The target is an HTH LuxR-type domain-containing protein from Candidatus Aquicultor, shown here with what may be only one domain of its sequence: MRIQELTLAKERSRIAKEILSVVMKADICDELLRQITAPDNLEELTSKEKKILALMARGYTNEEIANELWIGLKTVKTHVSNILRKLGQRNRVQAVMCALKRGLVEIGSE

The starting design is an 83-residue minibinder: SAAERRELRLFADIGHELAEPAAPVPVDGGNRAEKRELRREYVRAADSALRYASRLAPDDPVIRENRRRSDPILERLAREEAQ

Backbone model:
């Protein structure tokens, strides 16, 4: 029982590291990185958007984000849409992977 | 716990995203060996993440759907590697 818990924690850590390793090598967020090398063209995430992105990276749904931040669900959806647009990502999973690559969030952060 | 379930679902979501044929790996712009190696790493990471999530939450509908969408892709890629 205790040994099972330690074994699962090691397995979880290995998988998280494997995901991060692949994300760092992937051509994800490279459109944004190419924009960074161009002068005066990067749109930054706001403080609210960074907080929402961190919750997305922890697996929160929009409803859970709305409850956590005490804001309306429609407001969350608008923020998520803006995050996707600013990161240049097609879906929220890609946005999370981009955030991991950029060091904006970590897997398993509390 | 809810936090643990959220993480398992996230691992499954990432696993499926990495399995997709249009996953963010350059089709062009690197040599063939480097692209093939990166794709193998994608497949390995996808398989690991999906198996882990499925083992700990086998009846979770989100995780089951990610397996349903990903398993045929991963099986095809594994057969192509064997040839």
């Amino acid at each position: 029982m205790r040994i099972q818990e330690l074994t699962l924690a090691k397995e979880r850590s290995r998988i998280a590291k494997e995901i991060l390793s692949v994300v760092m090598k992937a051509d994800i967020c490279d459109e944004l990185l190419r924009q960074i090398t161009a002068p005066d063209n990067l749109e930054e995430l706001t403080s609210k958007e960074k907080k929402i992105l961190a919750l997305m990276a922890r697996g929160y749904t929009n409803e859970e984000i709305a409850n956590e931040l005490w804001i309306g669900l429609k407001t969350v959806k608008t923020h998520v849409s803006n995050i996707l647009r600013k990161l240049g990502q097609r879906n929220r999973v890609q946005a999370v992977m981009c955030a991991l690559k950029r060091g904006l969030v970590e897997i398993g952060s509390e | 716990s809810a936090a643990e379930r959220r993480e398992l679902r996230l691992f499954a979501d990432i696993g499926h995203e990495l399995a997709e044929p249009a996953a963010p790996v350059p089709v062009d712009g690197g040599n063939r060996a480097e692209k093939r190696e990166l794709r193998r790493e994608y497949v390995r990471a996808a398989d690991s993440a999906l198996r882990y999530a499925s083992r700990l939450a086998p009846d979770d509908p989100v995780i089951r759907e990610n397996r349903r969408r990903s398993d045929p892709i991963l099986e095809r890629l594994a057969r192509e590697e064997a040839q």

The site centres on a target helix that mixes greasy side chains (Ile15, Ile19, Val22) with charged ones (Glu11, Arg12, Glu18, Lys25). Nearby lie a patch running from Met56 to Glu64 and another around Val93, Gln94 and Met97. The binder's first helix reaches across all three regions, while its second follows the target helix. All structures and effects on binding described here are a model's predictions, not laboratory measurements. Each mutant is made from the current lead, initially the starting design, and compared with it.

## Two larger rings

What happens when the binder takes F11Y+Y52W? Predicted affinity is lower. Phe11 lies against the target's Arg12, Ile15, Ala16, Ile19 and Ile107, and tyrosine gives up Arg12 and Ile19. The binder's Trp52 keeps the old tyrosine's partners. The added hydroxyl at 11 may sit awkwardly in this version of the binder.

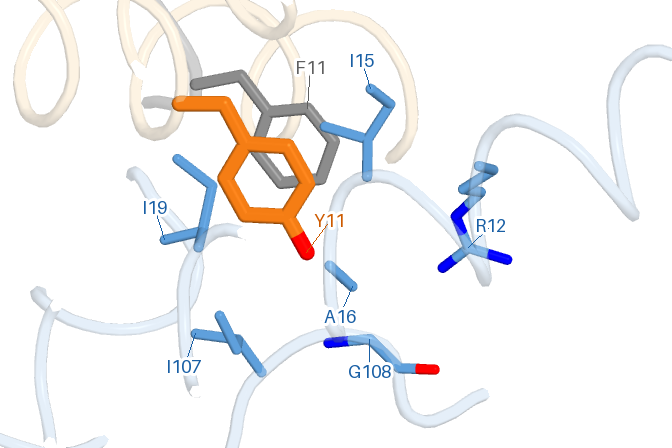
F11Y beside the target's Arg12, Ile15, Ile19 and Ile107, with the old side chain gray, the new one orange and target residues blue. Only one of the repeated predictions is pictured each time, with dashes for its possible hydrogen bonds; only those that persist from model to model count as bonds in the text.

## Positions 17, 18 and 45

How does E17V+L18Y+A45R fare? It is a much poorer predicted binder, and the model cannot place it reliably. In the lead, the binder's Glu17 hydrogen-bonds to the target's Gln94, while Leu18 and Ala45 touch the target's Val22 and Glu18, respectively. Lost polarity or added bulk could be responsible.

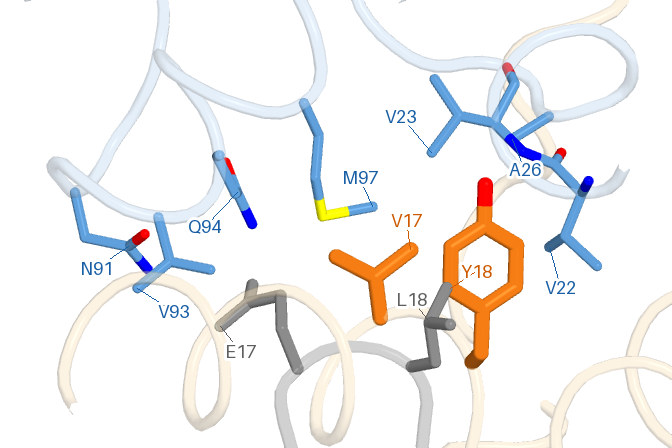
E17V and L18Y overlaid on the lead's pose, near the target's Val22, Gln94 and Met97.

## A proline and a charge reversal

What about E7P+L38V+E41R? Predicted binding is sharply reduced. The binder loses the salt bridges from Glu7 to the target's Arg12 and from Glu41 to its Lys25, a lysine that the shorter Val38 no longer reaches. Those positive target residues plausibly prefer acidic partners, and proline may also disturb the helix.

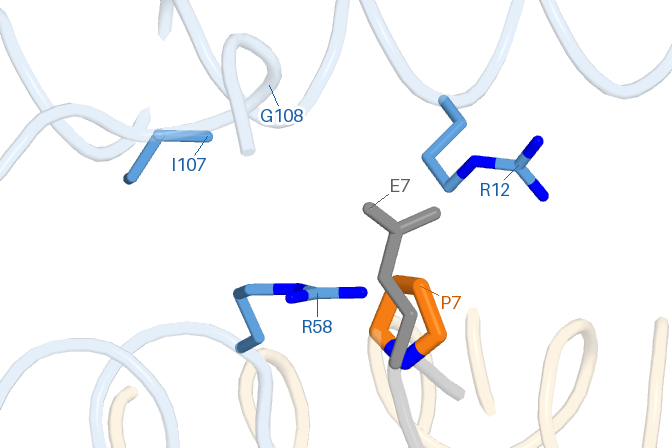
E7P with the target's Arg12 and Arg58.

## Positions 4 and 11

Does E4L+F11Y help? No, predicted affinity is far lower. The binder's Leu4 finds the target's Arg12, where Glu4 had no steady partner, but Tyr11 loses that same arginine while keeping its hydrophobic neighbours. So modest an exchange does not explain the size of the drop.

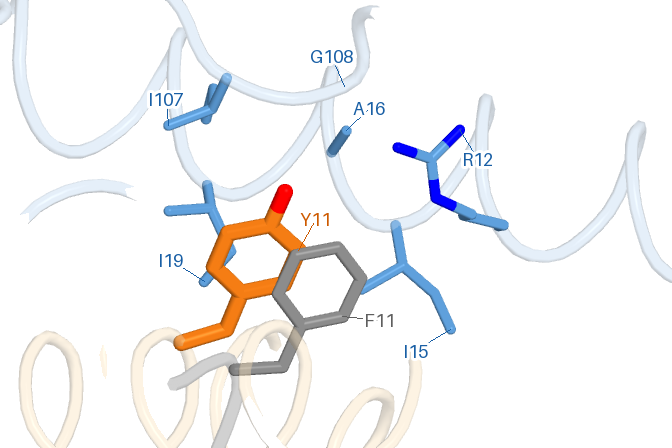
F11Y among the target's Arg12, Ile15, Ala16 and Ile19.

## Two amides

Can the binder accept R6N+F11Q? This mutant scores far below the lead, with no dependable predicted placement. The binder's Arg6 had rested on the target's Gly59 and Tyr60 and paired with Glu64. Asparagine lacks that reach and charge, and glutamine is probably a poor substitute for a ring among the target's isoleucines.

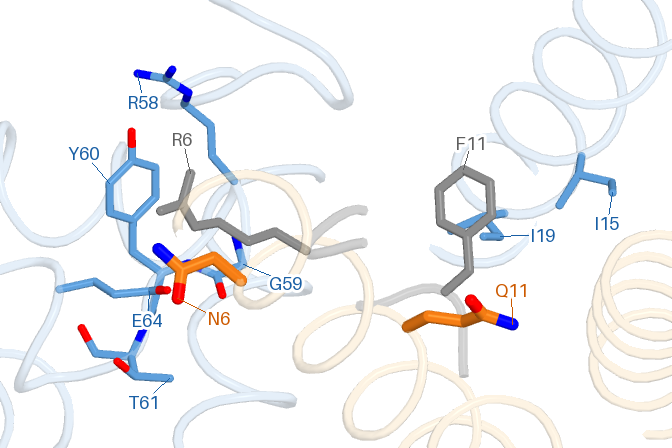
F11Q and R6N superimposed on the lead's pose, with the target's Ile15, Ile19, Tyr60 and Glu64.

## Positions 24, 26 and 52

What does P24E+P26I+Y52L do? Predicted binding is greatly reduced, and the docking is again uncertain. The binder's Pro24 only grazed the target and Pro26 touched its Asp27, whereas Tyr52 covered the target's Glu11, Arg12 and Ile15. Losing that broad ring is a plausible cause, though the proline substitutions may contribute.

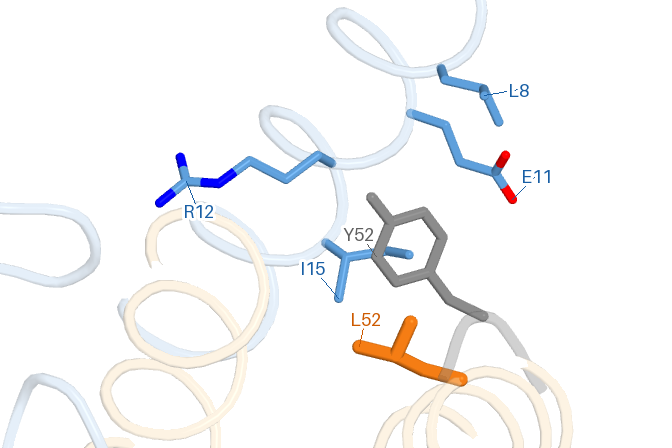
Y52L overlaid on the lead's pose, facing the target's Glu11, Arg12 and Ile15.

## Positions 10 and 24

And L10Q+P24Y? Predicted binding is about unchanged. Where the binder's Leu10 made only glancing contact, Gln10 hydrogen-bonds to the backbone of the target's Met56 and Ala57. Tyr24 finds no steady partner. The binder's Phe11 and Leu18 lose some packing, which may offset the new bonds.

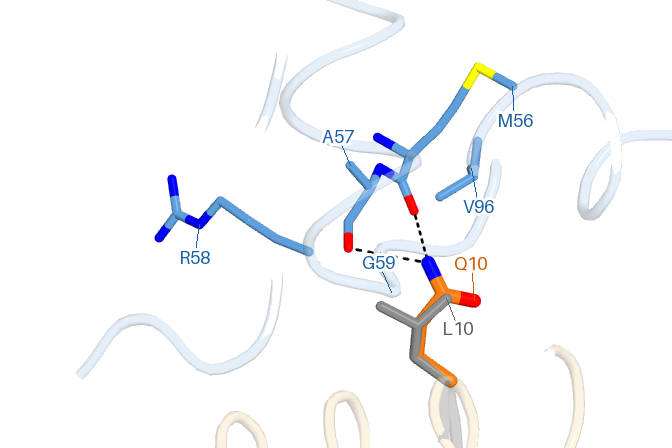
L10Q beside the target's Met56, Ala57 and Gly59.

## Positions 11, 24 and 26

Where does F11Y+P24A+P26Q land? It is a better predicted binder and becomes the current lead, carrying all three mutations forward. The binder's Tyr11 leaves the target's Ala16 and Ile19 but now hydrogen-bonds to the backbone of its Arg12. Neither Ala24 nor Gln26 holds a steady contact. Since F11Y also appears in poorer mutants, replacing the rigid prolines may help the binder settle so that the hydroxyl finds a partner.

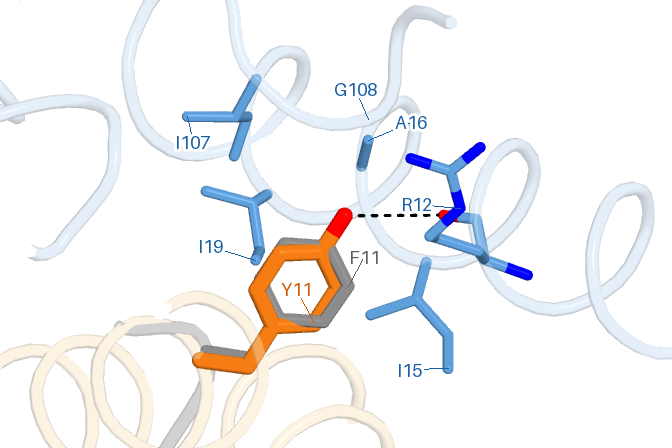
F11Y with the target's Arg12, Ile15 and Ile107.

## Positions 11, 13 and 44

What follows from Y11F+D13Q+R44S? Predicted affinity is much lower. The binder's Phe11 keeps the tyrosine's packing but cannot bond to the target's Arg12 backbone. Gln13 still touches the target's Val93, and Ser44 gains a hydrogen bond to its Glu18. The missing hydroxyl may matter, but two charges disappear as well.

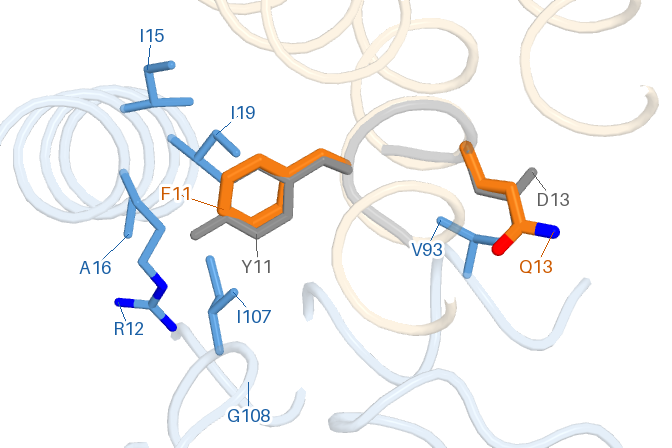
Y11F and D13Q with the target's Arg12, Ile15, Val93 and Ile107.

## Three neutral substitutions

How does R6Y+E17Q+E41Q compare? In the prediction, it scores far below the lead. The binder's Tyr6 and Gln41 make hydrogen bonds to the target's Glu64 and Lys25 in place of salt bridges. Glu17 bonds to the target's Asn91 and Gln94 in this lead, and Gln17 keeps only the bond to Asn91. Neutral bonds seem not to replace charged ones here.

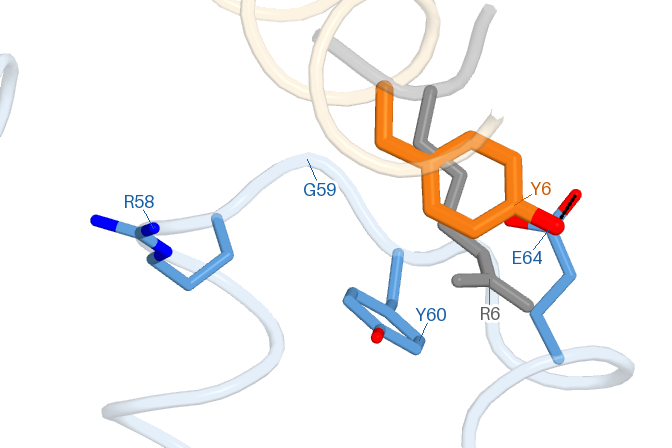
R6Y against the target's Gly59, Tyr60 and Glu64.

## Positions 6, 38 and 55

Is R6N+L38N+R55Y an advance? It is a far poorer predicted binder. The binder's Asn6 hydrogen-bonds to the target's Glu64 but loses the salt bridge and the contact with Tyr60. Tyr55 trades a salt bridge with the target's Glu11 for packing on its Leu8, while position 38 remains marginal. Giving up both arginines is a likely cost.

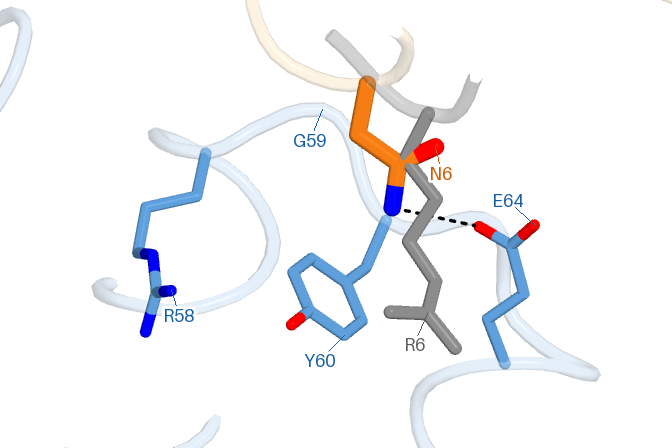
R6N near the target's Gly59, Tyr60 and Glu64.

## A ring at 49

What comes of Y11F+D13E+A49Y? Predicted binding is strongly reduced. The binder's Tyr49 reaches the target's Ile15, Glu18 and Ile19 far more fully than alanine did, even bonding to backbone. Yet Phe11 loses the target's Arg12, Glu13 only skims its Val93, and Ser48 stops bonding to its Glu18. Filling one space may disturb the fit around it.

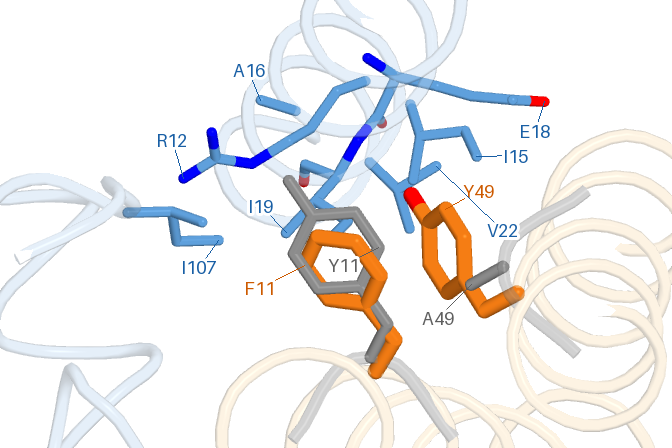
Y11F and A49Y around the target's Ile15, Glu18 and Ile19.

## Positions 10, 48 and 52

Does the target accommodate L10F+S48A+Y52D? Predicted affinity is far lower. The binder's Phe10 spreads from the target's Ala57 onto Gly59 and Val96, but Ala48 cannot hydrogen-bond to the target's Glu18. Asp52 pairs with the target's Arg14 while bringing negative charge close to its Glu11. That repulsion and the lost ring probably count against it.

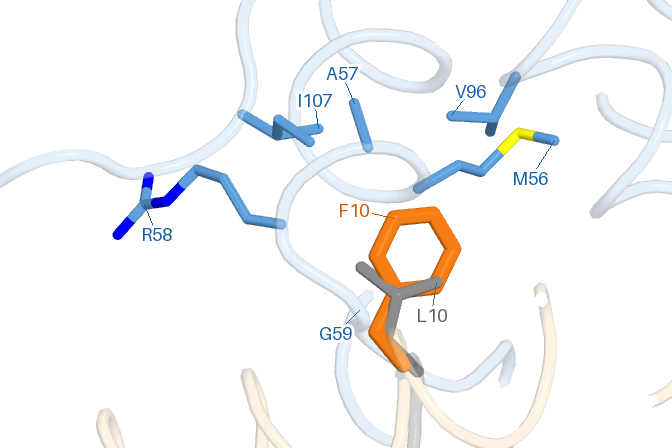
L10F beside the target's Ala57, Gly59 and Val96.

## Positions 10, 11 and 55

What is the effect of L10E+Y11V+R55I? The mutant is a much poorer predicted binder, without a trustworthy pose. The binder's Val11 lacks both ring and hydroxyl, Ile55 cannot form a salt bridge with the target's Glu11, and Glu10 puts charge where leucine met the target's Ala57. Any of these could hurt.

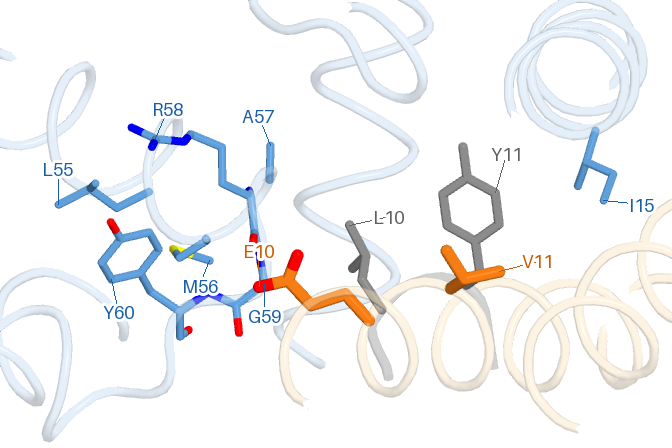
Y11V and L10E laid onto the lead's pose, near the target's Ile15, Met56 and Ala57.

## Positions 10, 17 and 56

How about L10Q+E17N+L56M? Predicted binding is greatly reduced. The binder's Gln10 again bonds to the backbone of the target's Met56 and Ala57, and the binder's Met56 keeps leucine's contact with the target's Leu8. Asn17 loses its charge and its bonds to the target's Asn91 and Gln94, making it the likeliest suspect.

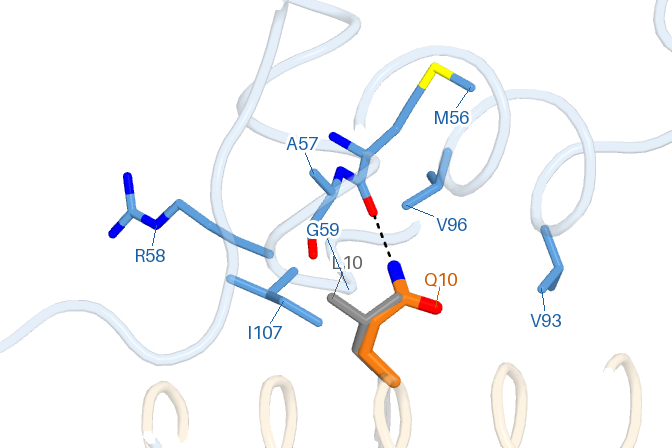
L10Q with the target's Met56, Ala57 and Gly59.

## Two smaller side chains

What does E17D+Y42S bring? Predicted affinity is essentially unchanged. The binder's Asp17 also loses the bonds to the target's Asn91 and Gln94, and Ser42 gives up most of tyrosine's packing on the target's Val22 and Ala26. Perhaps charge at 17 matters more than those bonds, or new contacts from the binder's Pro21 and Val25 compensate.

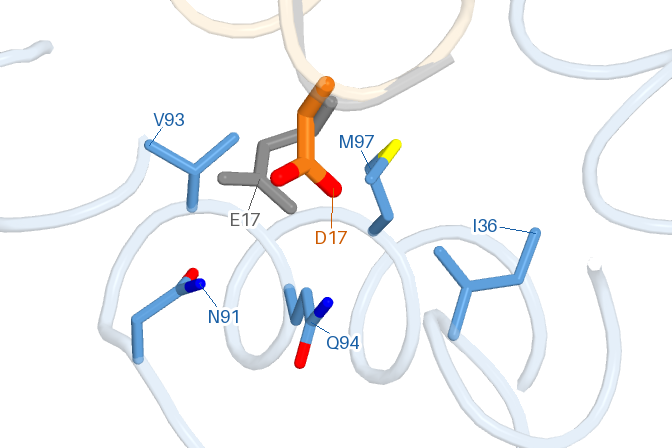
E17D near the target's Asn91, Val93, Gln94 and Met97.

## Positions 17, 41 and 52

Where does E17Q+E41R+Y52I stand? The model scores it far below the lead. The binder's Gln17 loses the target's Gln94 and Met97, and Ile52 loses its Arg12. Arg41 bonds to the target's Ser21 but sets positive charge beside its Lys25, probably turning attraction into repulsion.

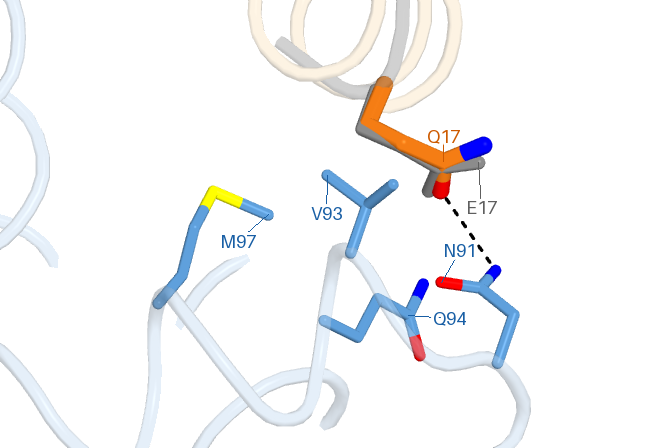
E17Q with the target's Asn91, Val93, Gln94 and Met97.

## Along the first helix

Can the binder carry R6H+E7N+E17Q? Predicted affinity is much lower, and no convincing pose emerges. These mutations remove the charges that paired with the target's Glu64 and Arg12, along with the acid facing its Asn91. The combined loss may leave the helix poorly anchored.

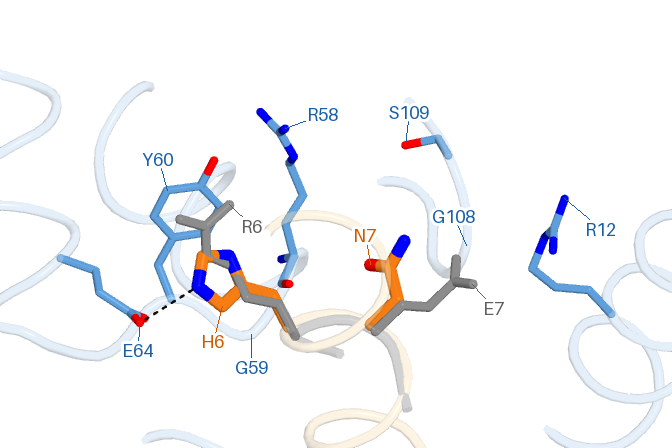
R6H and E7N superimposed on the lead's pose, near the target's Arg12, Tyr60 and Glu64.

## Positions 21 and 52

What happens with P21S+Y52W? Predicted binding is improved, and both mutations join the current lead. The binder's Trp52 covers the target's Glu11, Arg12 and Ile15 as tyrosine did, and position 21 still has no steady contact. The binder's Tyr11 and Leu18 regain the target's Ile19 and Val22, though Tyr11 leaves Arg12 and Arg55 loses its salt bridge. A subtle reseating may explain the gain.

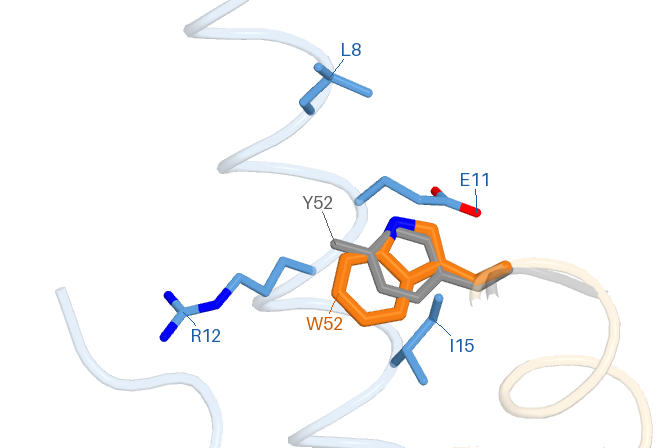
Y52W against the target's Leu8, Glu11, Arg12 and Ile15.

## What the target asks of a binder

The best design overall carries F11Y+P21S+P24A+P26Q+Y52W and is a far better predicted binder than the start, with a confidently modelled interface: SAAERRELRLYADIGHELAESAAAVQVDGGNRAEKRELRREYVRAADSALRWASRLAPDDPVIRENRRRSDPILERLAREEAQ

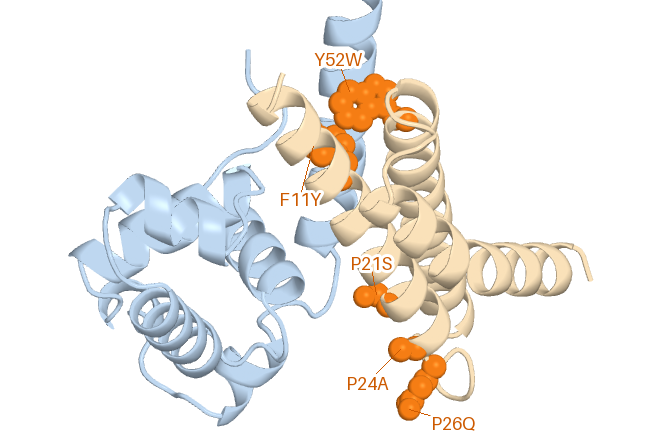
The final complex, with the target pale blue, the binder pale orange and side chains that differ from the start as orange spheres.

The first mutant had the same Tyr11 and Trp52 yet scored below the start. Only the three proline replacements separate it from this design, so together they matter, apparently without gripping the target themselves.

The predictions favor aromatic rings at binder positions 11 and 52, on the surface around the target's Ile15. In the best design, Tyr11 also touches the target's Ile19 and Ile107 and hydrogen-bonds to the backbone of its Gly108. The binder's Leu10, Ile14 and Leu18 add hydrophobic packing, and Ser48 offers a hydroxyl to the target's Glu18.

Around this core, the predictions favor matched charges: the binder's Arg6 opposite the target's Glu64, Glu7 opposite Arg12 and Glu41 opposite Lys25, plus an acid at binder position 17 near the target's Val93 and Gln94. The binder's Tyr42 and the salt bridge from its Arg55 look more negotiable.

The predictions disfavor neutralizing or reversing the charges at 6, 7, 17 and 41, and removing the ring at 11 or 52. Because every mutant combines mutations, these are patterns across designs rather than isolated effects.